Side-chain substitutions in a minibinder against a LuxR family regulator

Our target is a LuxR family transcriptional regulator from Clostridium.

Target sequence: MDGTSKKQIIKEYKQREIEMGIIRIYNTITGYCFVDISNNLYKPFEGIKFQLELGRFKSKQLQKDWNIYGQEPFKFDVVEKLKIDEDATNKQDKDDLEELLQLWISSQGENLKLYD

Starting binder sequence: SKSGLSPRELRALRPEISAAHRVAKGMALGARASKDSGDFSRKELRQFRPPFRQARARLARLRARL

Structure prediction before any mutation:
Amino acid sequence: MDGTSKKQIIKEYKQREIEMGIIRIYNTITGYCFVDISNNLYKPFEGIKFQLELGRFKSKQLQKDWNIYGQEPFKFDVVEKLKIDEDATNKQDKDDLEELLQLWISSQGENLKLYD
Amino acid sequence: SKSGLSPRELRALRPEISAAHRVAKGMALGARASKDSGDFSRKELRQFRPPFRQARARLARLRARL
């Protein structure tokens, strides 16, 4: 059933729900976190790692630590997920994600160390 | 350090900042405890938004005085 198997794999990709939420990169040596919104949680760190390897990532403080320590001490995870709203505009998605980011930050302690 | 604030003024301001931080954190923790699934719903998030933004704005105003 070669053609059916390939069609089912493609169908499963097309039916896969796009997830969105808050991503985190945690430096286990310094305790600093980078957090950001993401409207697509499919492989959310590949682009970030690519920019960090090129020396072009937007957080200069994280880039500096990446250059000093390499990738190994960094942990990558999704800290919050936001339910899809098929009727939401892109602006509503961004506003909701930004609110969720601030909610996550506030749920942490005053000792939270954030990269720029 | 913050220009213009005496040690006495800092001692008075710090408890206000800590209290404002506890309010914002309590709201955030309450919002996370209200989730029925593993994900935030848009309705729940939007219901928390106005009072949460108000609490964060107060905290930001107090911190700006440091």

Every structure and every change in binding here comes from computer prediction, and nothing is measured at the bench.

We begin by changing binder Phe40 to Asp. This loop phenylalanine rests against the target's Glu80, Leu100 and Leu103, and its backbone hydrogen-bonds to those of Lys81 and Lys83. The mutant is predicted to destabilize the complex severely, so the starting design remains the current lead. No reliable pose emerges, probably because a carboxylate is a poor partner for leucines and repels the glutamate.

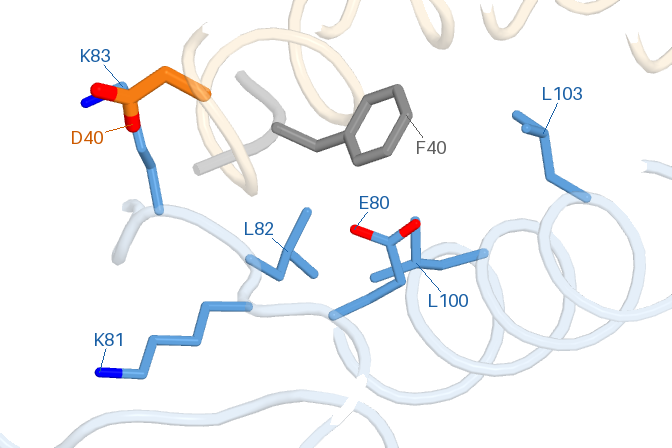
Phe40 to Asp, overlaid on the earlier pose, with the old side chain gray, the new one orange, and target residues including Glu80, Leu100 and Leu103 blue. The close-ups each come from a single predicted structure, whose polar contacts are dashed; the discussion ignores those that don't recur across predictions.

Next is Phe52 to Arg, in the binder's second helix, where the ring lies against target Gln102, Leu103 and Ser106. This is computed to be strongly unfavorable. The binder has no convincing placement, which suggests that this patch needs a nonpolar cover.

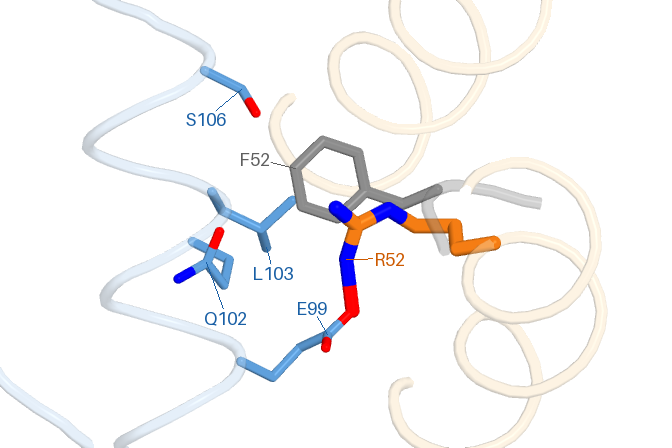
Phe52 to Arg, with target Glu99, Gln102, Leu103 and Ser106.

Next door, Arg53 to His replaces a side chain that forms a salt bridge with target Glu99. The prediction is a large destabilization. Histidine finds no lasting contact, presumably being too short and too seldom charged to hold the glutamate.

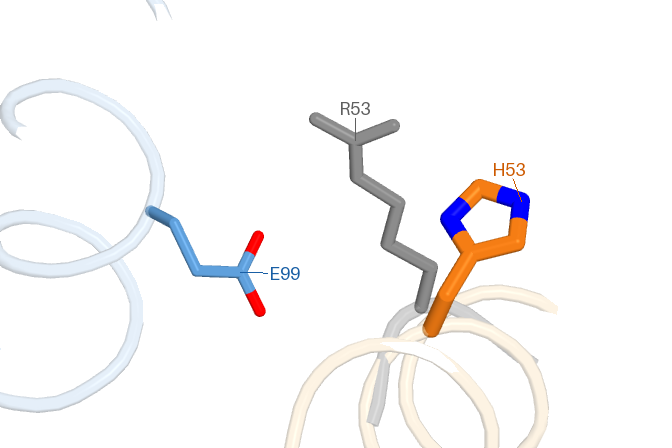
Arg53 to His, with target Glu99.

Now take two substitutions together, Lys25 to Asn and Arg56 to Leu. The lysine, in the first helix, touches target Ser106 and Ser107, while the arginine, in the second, pairs with Glu99 and touches Gln102. Predicted stability is about the same, and neither is kept. Asn25 hydrogen-bonds to the Ser106 backbone and Leu56 still meets Gln102, perhaps making up for what is lost.

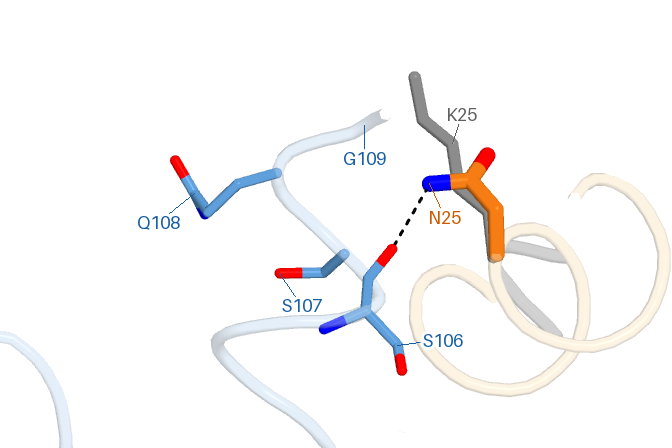
Lys25 to Asn, with target Ser106 through Gly109.

In the second helix, Arg49 to Tyr replaces a salt-bridge partner of target Asp96 and Glu99. It is predicted to stabilize the complex and becomes the current lead. The tyrosine lies against both acids, and binder Arg32 gains contacts with target Trp104 and Ser107, although the binder's loop loses some packing. The benefit may come from this wider adjustment.

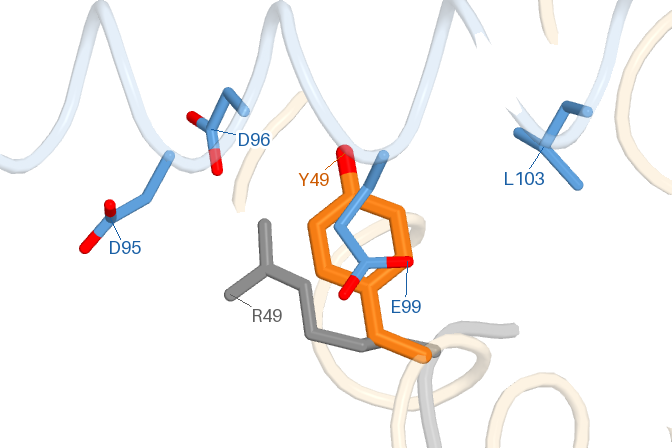
Arg49 to Tyr, with target Asp96, Glu99 and Leu103.

We then combine Arg32 to Leu with Asp39 to Arg. From the first helix, Arg32 pairs with target Glu80, hydrogen-bonds to Ser107 and touches Leu103 and Trp104; Asp39, in the loop, now has no steady partner. The pair is computed to be favorable, and both carry forward. Leu32 sits against Glu80 and Leu103, while Arg39 stays unengaged. A compact nonpolar group may suit Leu103, but this mutant cannot separate the two effects.

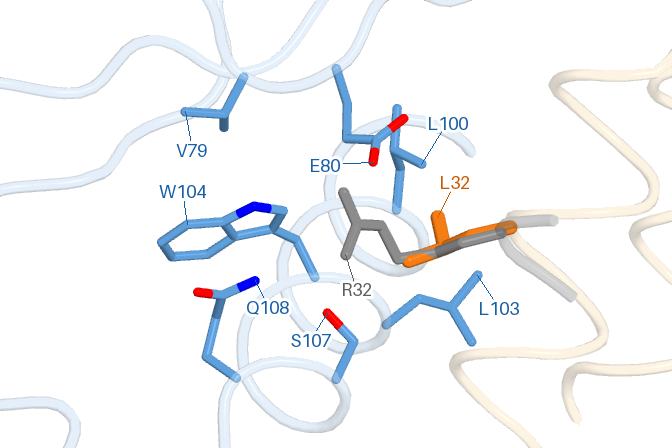
Arg32 to Leu, with target Glu80, Leu103, Trp104 and Ser107.

What if we return Leu32 to Arg, giving up the leucine's contacts with target Glu80 and Leu103 but keeping binder Arg39? The complex is predicted to be greatly destabilized, with no dependable pose. Leucine therefore matters in this setting. Since Arg32 is tolerated alongside Asp39, the trouble may be the accumulated positive charge.

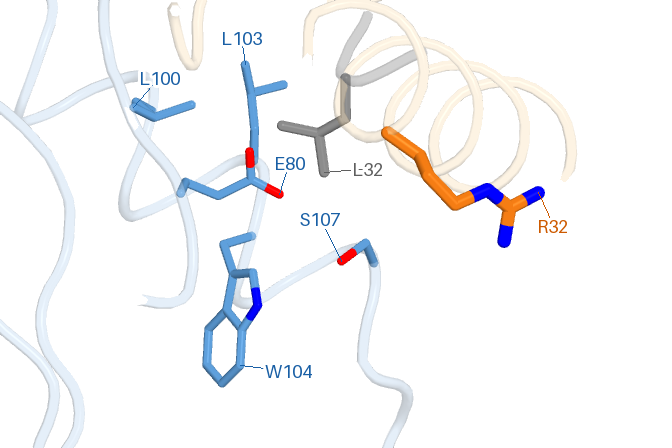
Leu32 to Arg, overlaid on the earlier pose, with target Glu80, Leu103 and Trp104.

Ala28 to Ile enlarges a first-helix residue that touches target Leu103, Ser106 and Ser107. The computed effect is highly unfavorable. The binder shifts, Ile28 reaches only Leu103, and binder Lys25 and Leu29 come away from Ser107. Alanine's small size probably lets the helices approach closely.

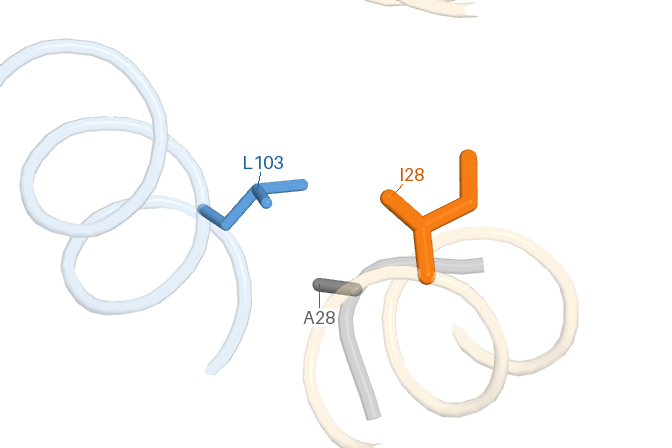
Ala28 to Ile, with the old binder overlaid on the new pose beside target Leu103.

One turn along, we try Ala31 to Ile, where the alanine touches target Leu103. This substitution is predicted to stabilize the complex and joins the current lead. Isoleucine keeps that contact, and binder Phe40 gains a backbone hydrogen bond to target Lys83. There seems to be room here for more hydrocarbon against the leucine.

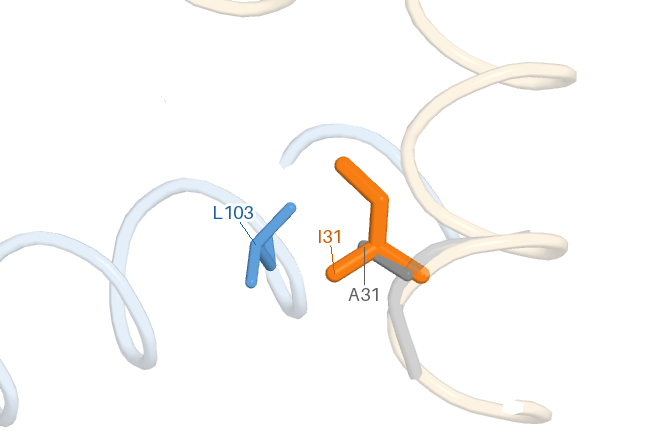
Ala31 to Ile, with target Leu103.

Earlier in that helix, His21 to Tyr changes a ring resting on the target's loop at Gly109 and Glu110. It is computed to be roughly neutral, so histidine stays. Tyrosine touches Glu110 and hydrogen-bonds to the backbones of Gln108 and Glu110, bonds that may merely replace those to water.

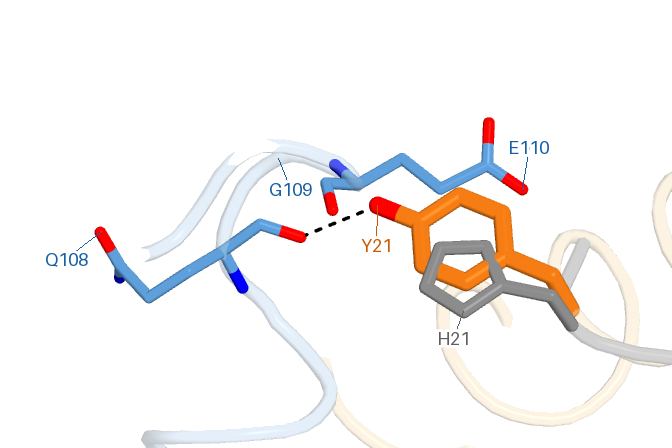
His21 to Tyr, with target Gln108, Gly109 and Glu110.

Asp36 to Asn alters a first-helix acid lying near another negative charge, target Glu80. Predicted stability hardly moves, and we keep the aspartate. Asparagine hydrogen-bonds to Glu80, but binder Phe40 loses its bond to target Lys83, so the effects may cancel.

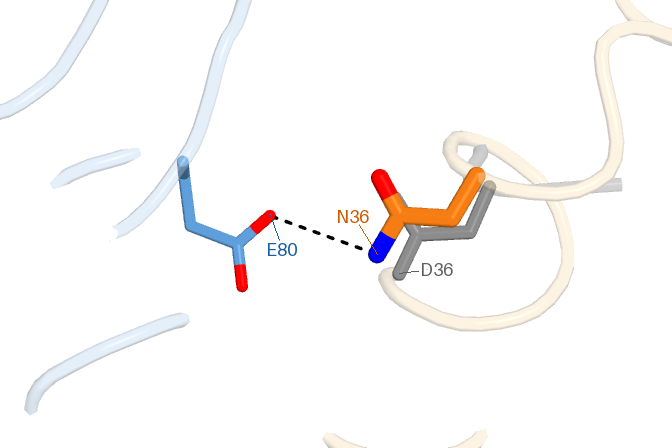
Asp36 to Asn, with target Glu80.

Now consider Leu32 to Trp, again where the leucine meets target Glu80 and Leu103. This is predicted to destabilize the complex. Tryptophan additionally reaches Leu100 and Trp104, yet binder Lys35 and Phe40 lose hydrogen bonds to target Lys81 and Lys83. Its bulk may unsettle those neighbors.

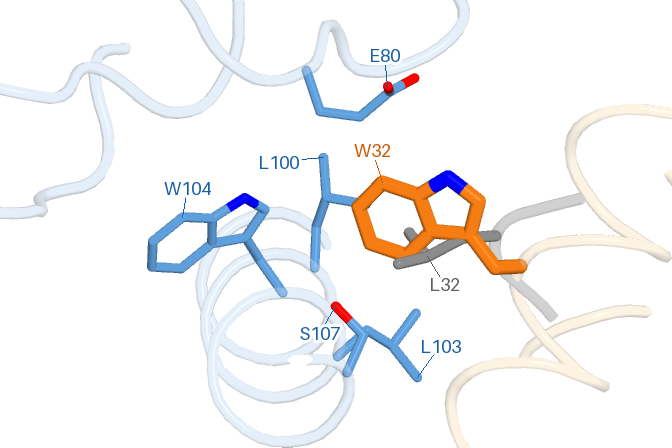
Leu32 to Trp, with target Glu80, Leu100, Leu103 and Trp104.

The next mutant pairs Phe52 to Ile with Arg56 to Gly. Phe52 covers target Gln102, Leu103 and Ser106, and Arg56 now hydrogen-bonds to Gln102. Together they are computed to be very unfavorable. Ile52 retains only Leu103, and Gly56 just grazes Ser106. Lost aromatic coverage is a plausible cause, though glycine may also weaken the helix.

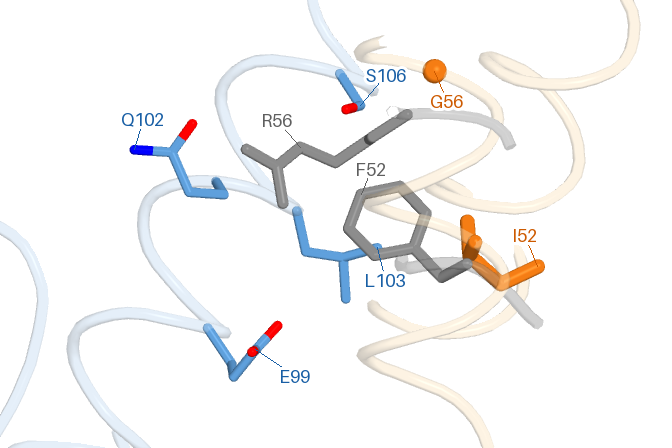
Phe52 to Ile and Arg56 to Gly, with target Gln102, Leu103 and Ser106.

Back in the first helix, Ala28 to Arg comes with Lys35 to Phe. The alanine nestles against target Leu103, Ser106 and Ser107; the lysine pairs with Glu80, bonds to the Lys81 backbone and touches Leu100. A major destabilization is predicted, and the binder cannot be placed with confidence. Crowding at position 28, loss of the lysine's polar contacts, or both could be responsible.

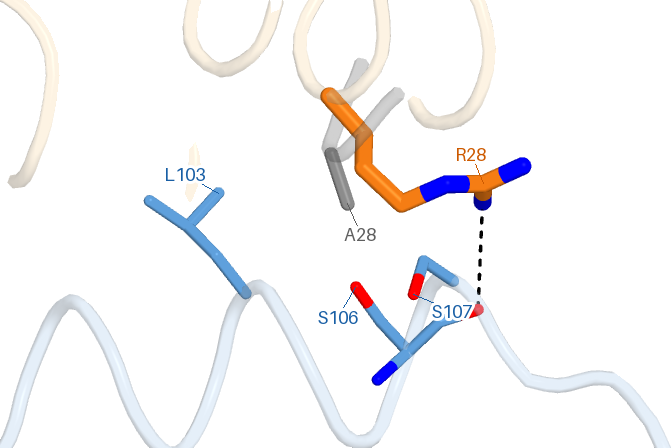
Ala28 to Arg, with target Leu103, Ser106 and Ser107.

Arg56 to Thr shortens the side chain that lies along target Gln102 and hydrogen-bonds to it. The computed effect is negligible, and the current lead stands. Threonine only brushes Ser106, suggesting that the arginine's hold on Gln102 is dispensable.

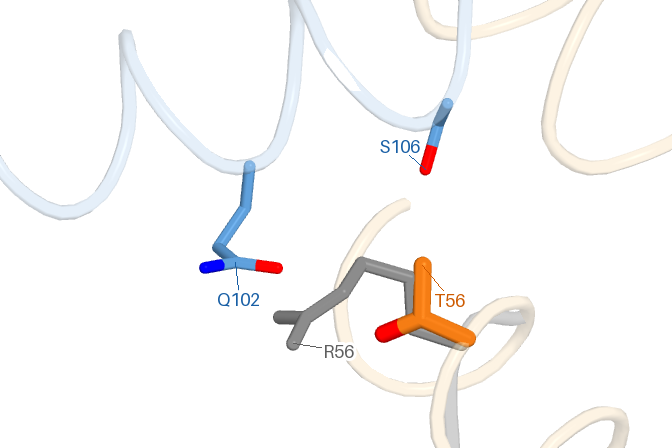
Arg56 to Thr, with target Gln102 and Ser106.

With Lys25 to Ala, we trim a residue lying against target Ser106 and Ser107. The complex is predicted to be about as stable, and lysine stays. Alanine scarcely reaches the serines, while binder Ser18 gains a hydrogen bond to target Glu110. A long side chain seems unnecessary here.

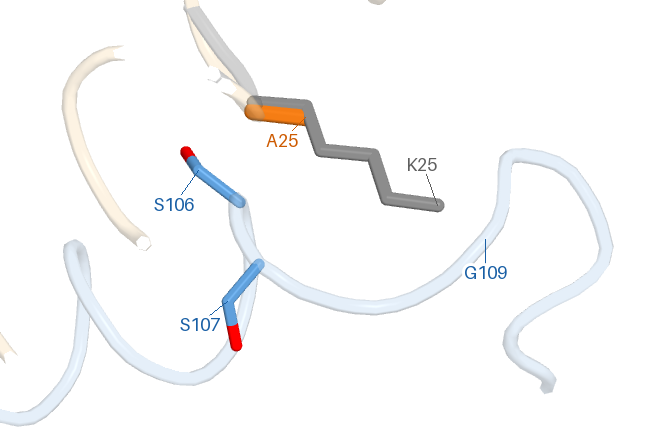
Lys25 to Ala, with target Ser106, Ser107 and Gly109.

Tyr49 to Arg restores the starting residue where the tyrosine now touches only target Glu99. This is computed to be essentially neutral, so tyrosine remains. Arginine recovers its salt bridges to Asp96 and Glu99. Tyrosine's earlier advantage apparently depends on the surrounding sequence, in a way the contacts do not explain.

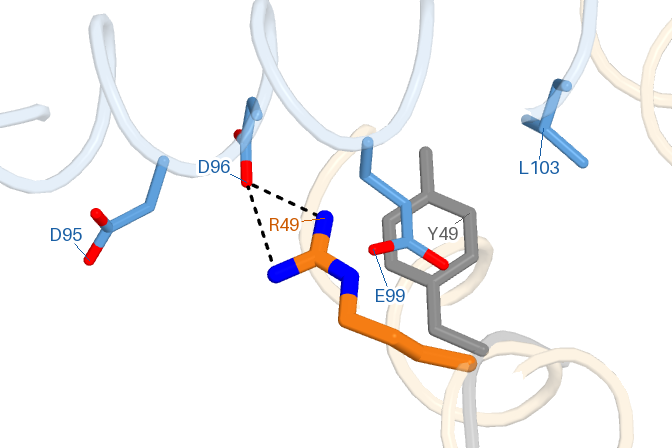
Tyr49 to Arg, with target Asp96, Glu99 and Leu103.

In the loop, Phe40 to Tyr adds a hydroxyl to a residue whose only contact is now a backbone hydrogen bond to target Lys83. Little change in stability is predicted, and we keep phenylalanine. The bond persists, and the hydroxyl probably has nothing to engage.

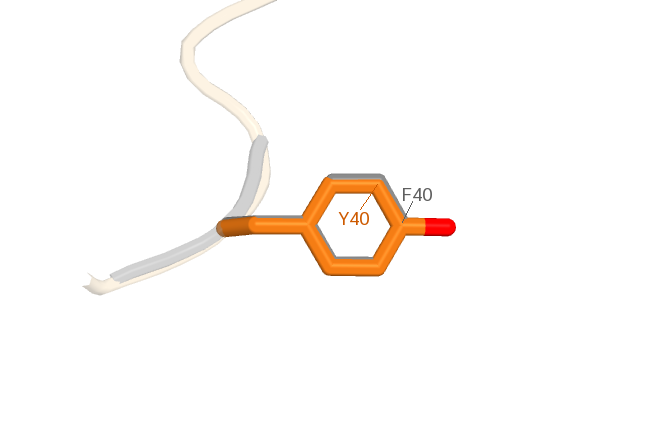
Phe40 to Tyr, with no target residue near enough to be drawn.

Now we put Ala28 to Phe together with Arg56 to Thr. The alanine contacts target Leu103, Ser106 and Ser107, and the arginine contacts Gln102. This mutant is predicted to destabilize the complex sharply, leaving no credible pose. Because Thr56 alone makes little difference, the likely cause is a ring too large for position 28.

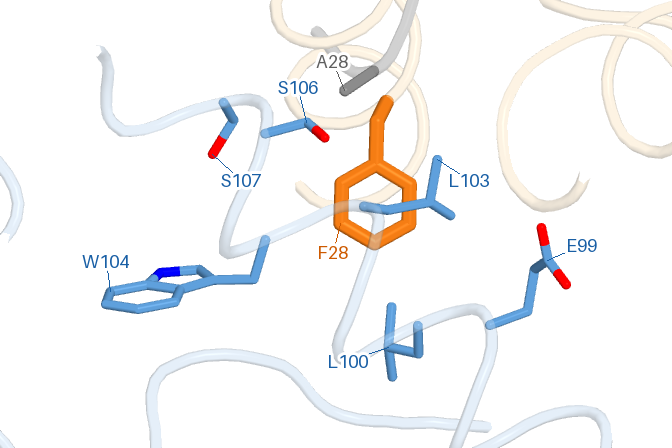
Ala28 to Phe, overlaid on the earlier pose, with target Leu103, Ser106 and Ser107.

The best design of the series thus carries Ala31 to Ile, Arg32 to Leu, Asp39 to Arg and Arg49 to Tyr. Its interface is confidently modelled, and it is computed to be far more favorable than the start.

Final binder sequence: SKSGLSPRELRALRPEISAAHRVAKGMALGILASKDSGRFSRKELRQFYPPFRQARARLARLRARL

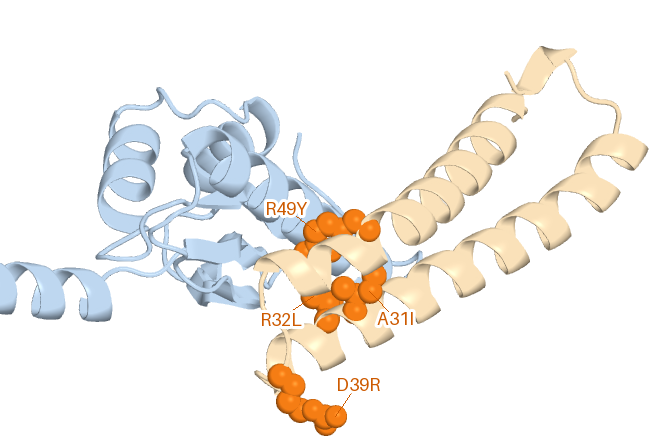
The final complex, with the target pale blue, the binder pale orange and the side chains that differ from the start as orange spheres.

So what does this target want? The predictions favor a closely fitted nonpolar cluster around its Leu103, with the binder supplying a small alanine at 28, isoleucine at 31, leucine at 32 and phenylalanine at 52. Around that cluster, they favor positive charge facing the target's acids, most clearly Arg53 against Glu99. Binder Lys35, Arg42 and Arg46 also form salt bridges, though none is tested alone. The binder's loop accepts either phenylalanine or tyrosine at 40, position 49 takes tyrosine or arginine in the final setting, and 21, 25 and 56 allow some variety.

The predictions argue against bulk at 28, aspartate at 40, arginine at 52 and histidine at 53. At 32, they disfavor tryptophan, as well as arginine when Arg39 is present. Throughout, they favor side chains that fit the available space, and an extra contact alone does not ensure a better design.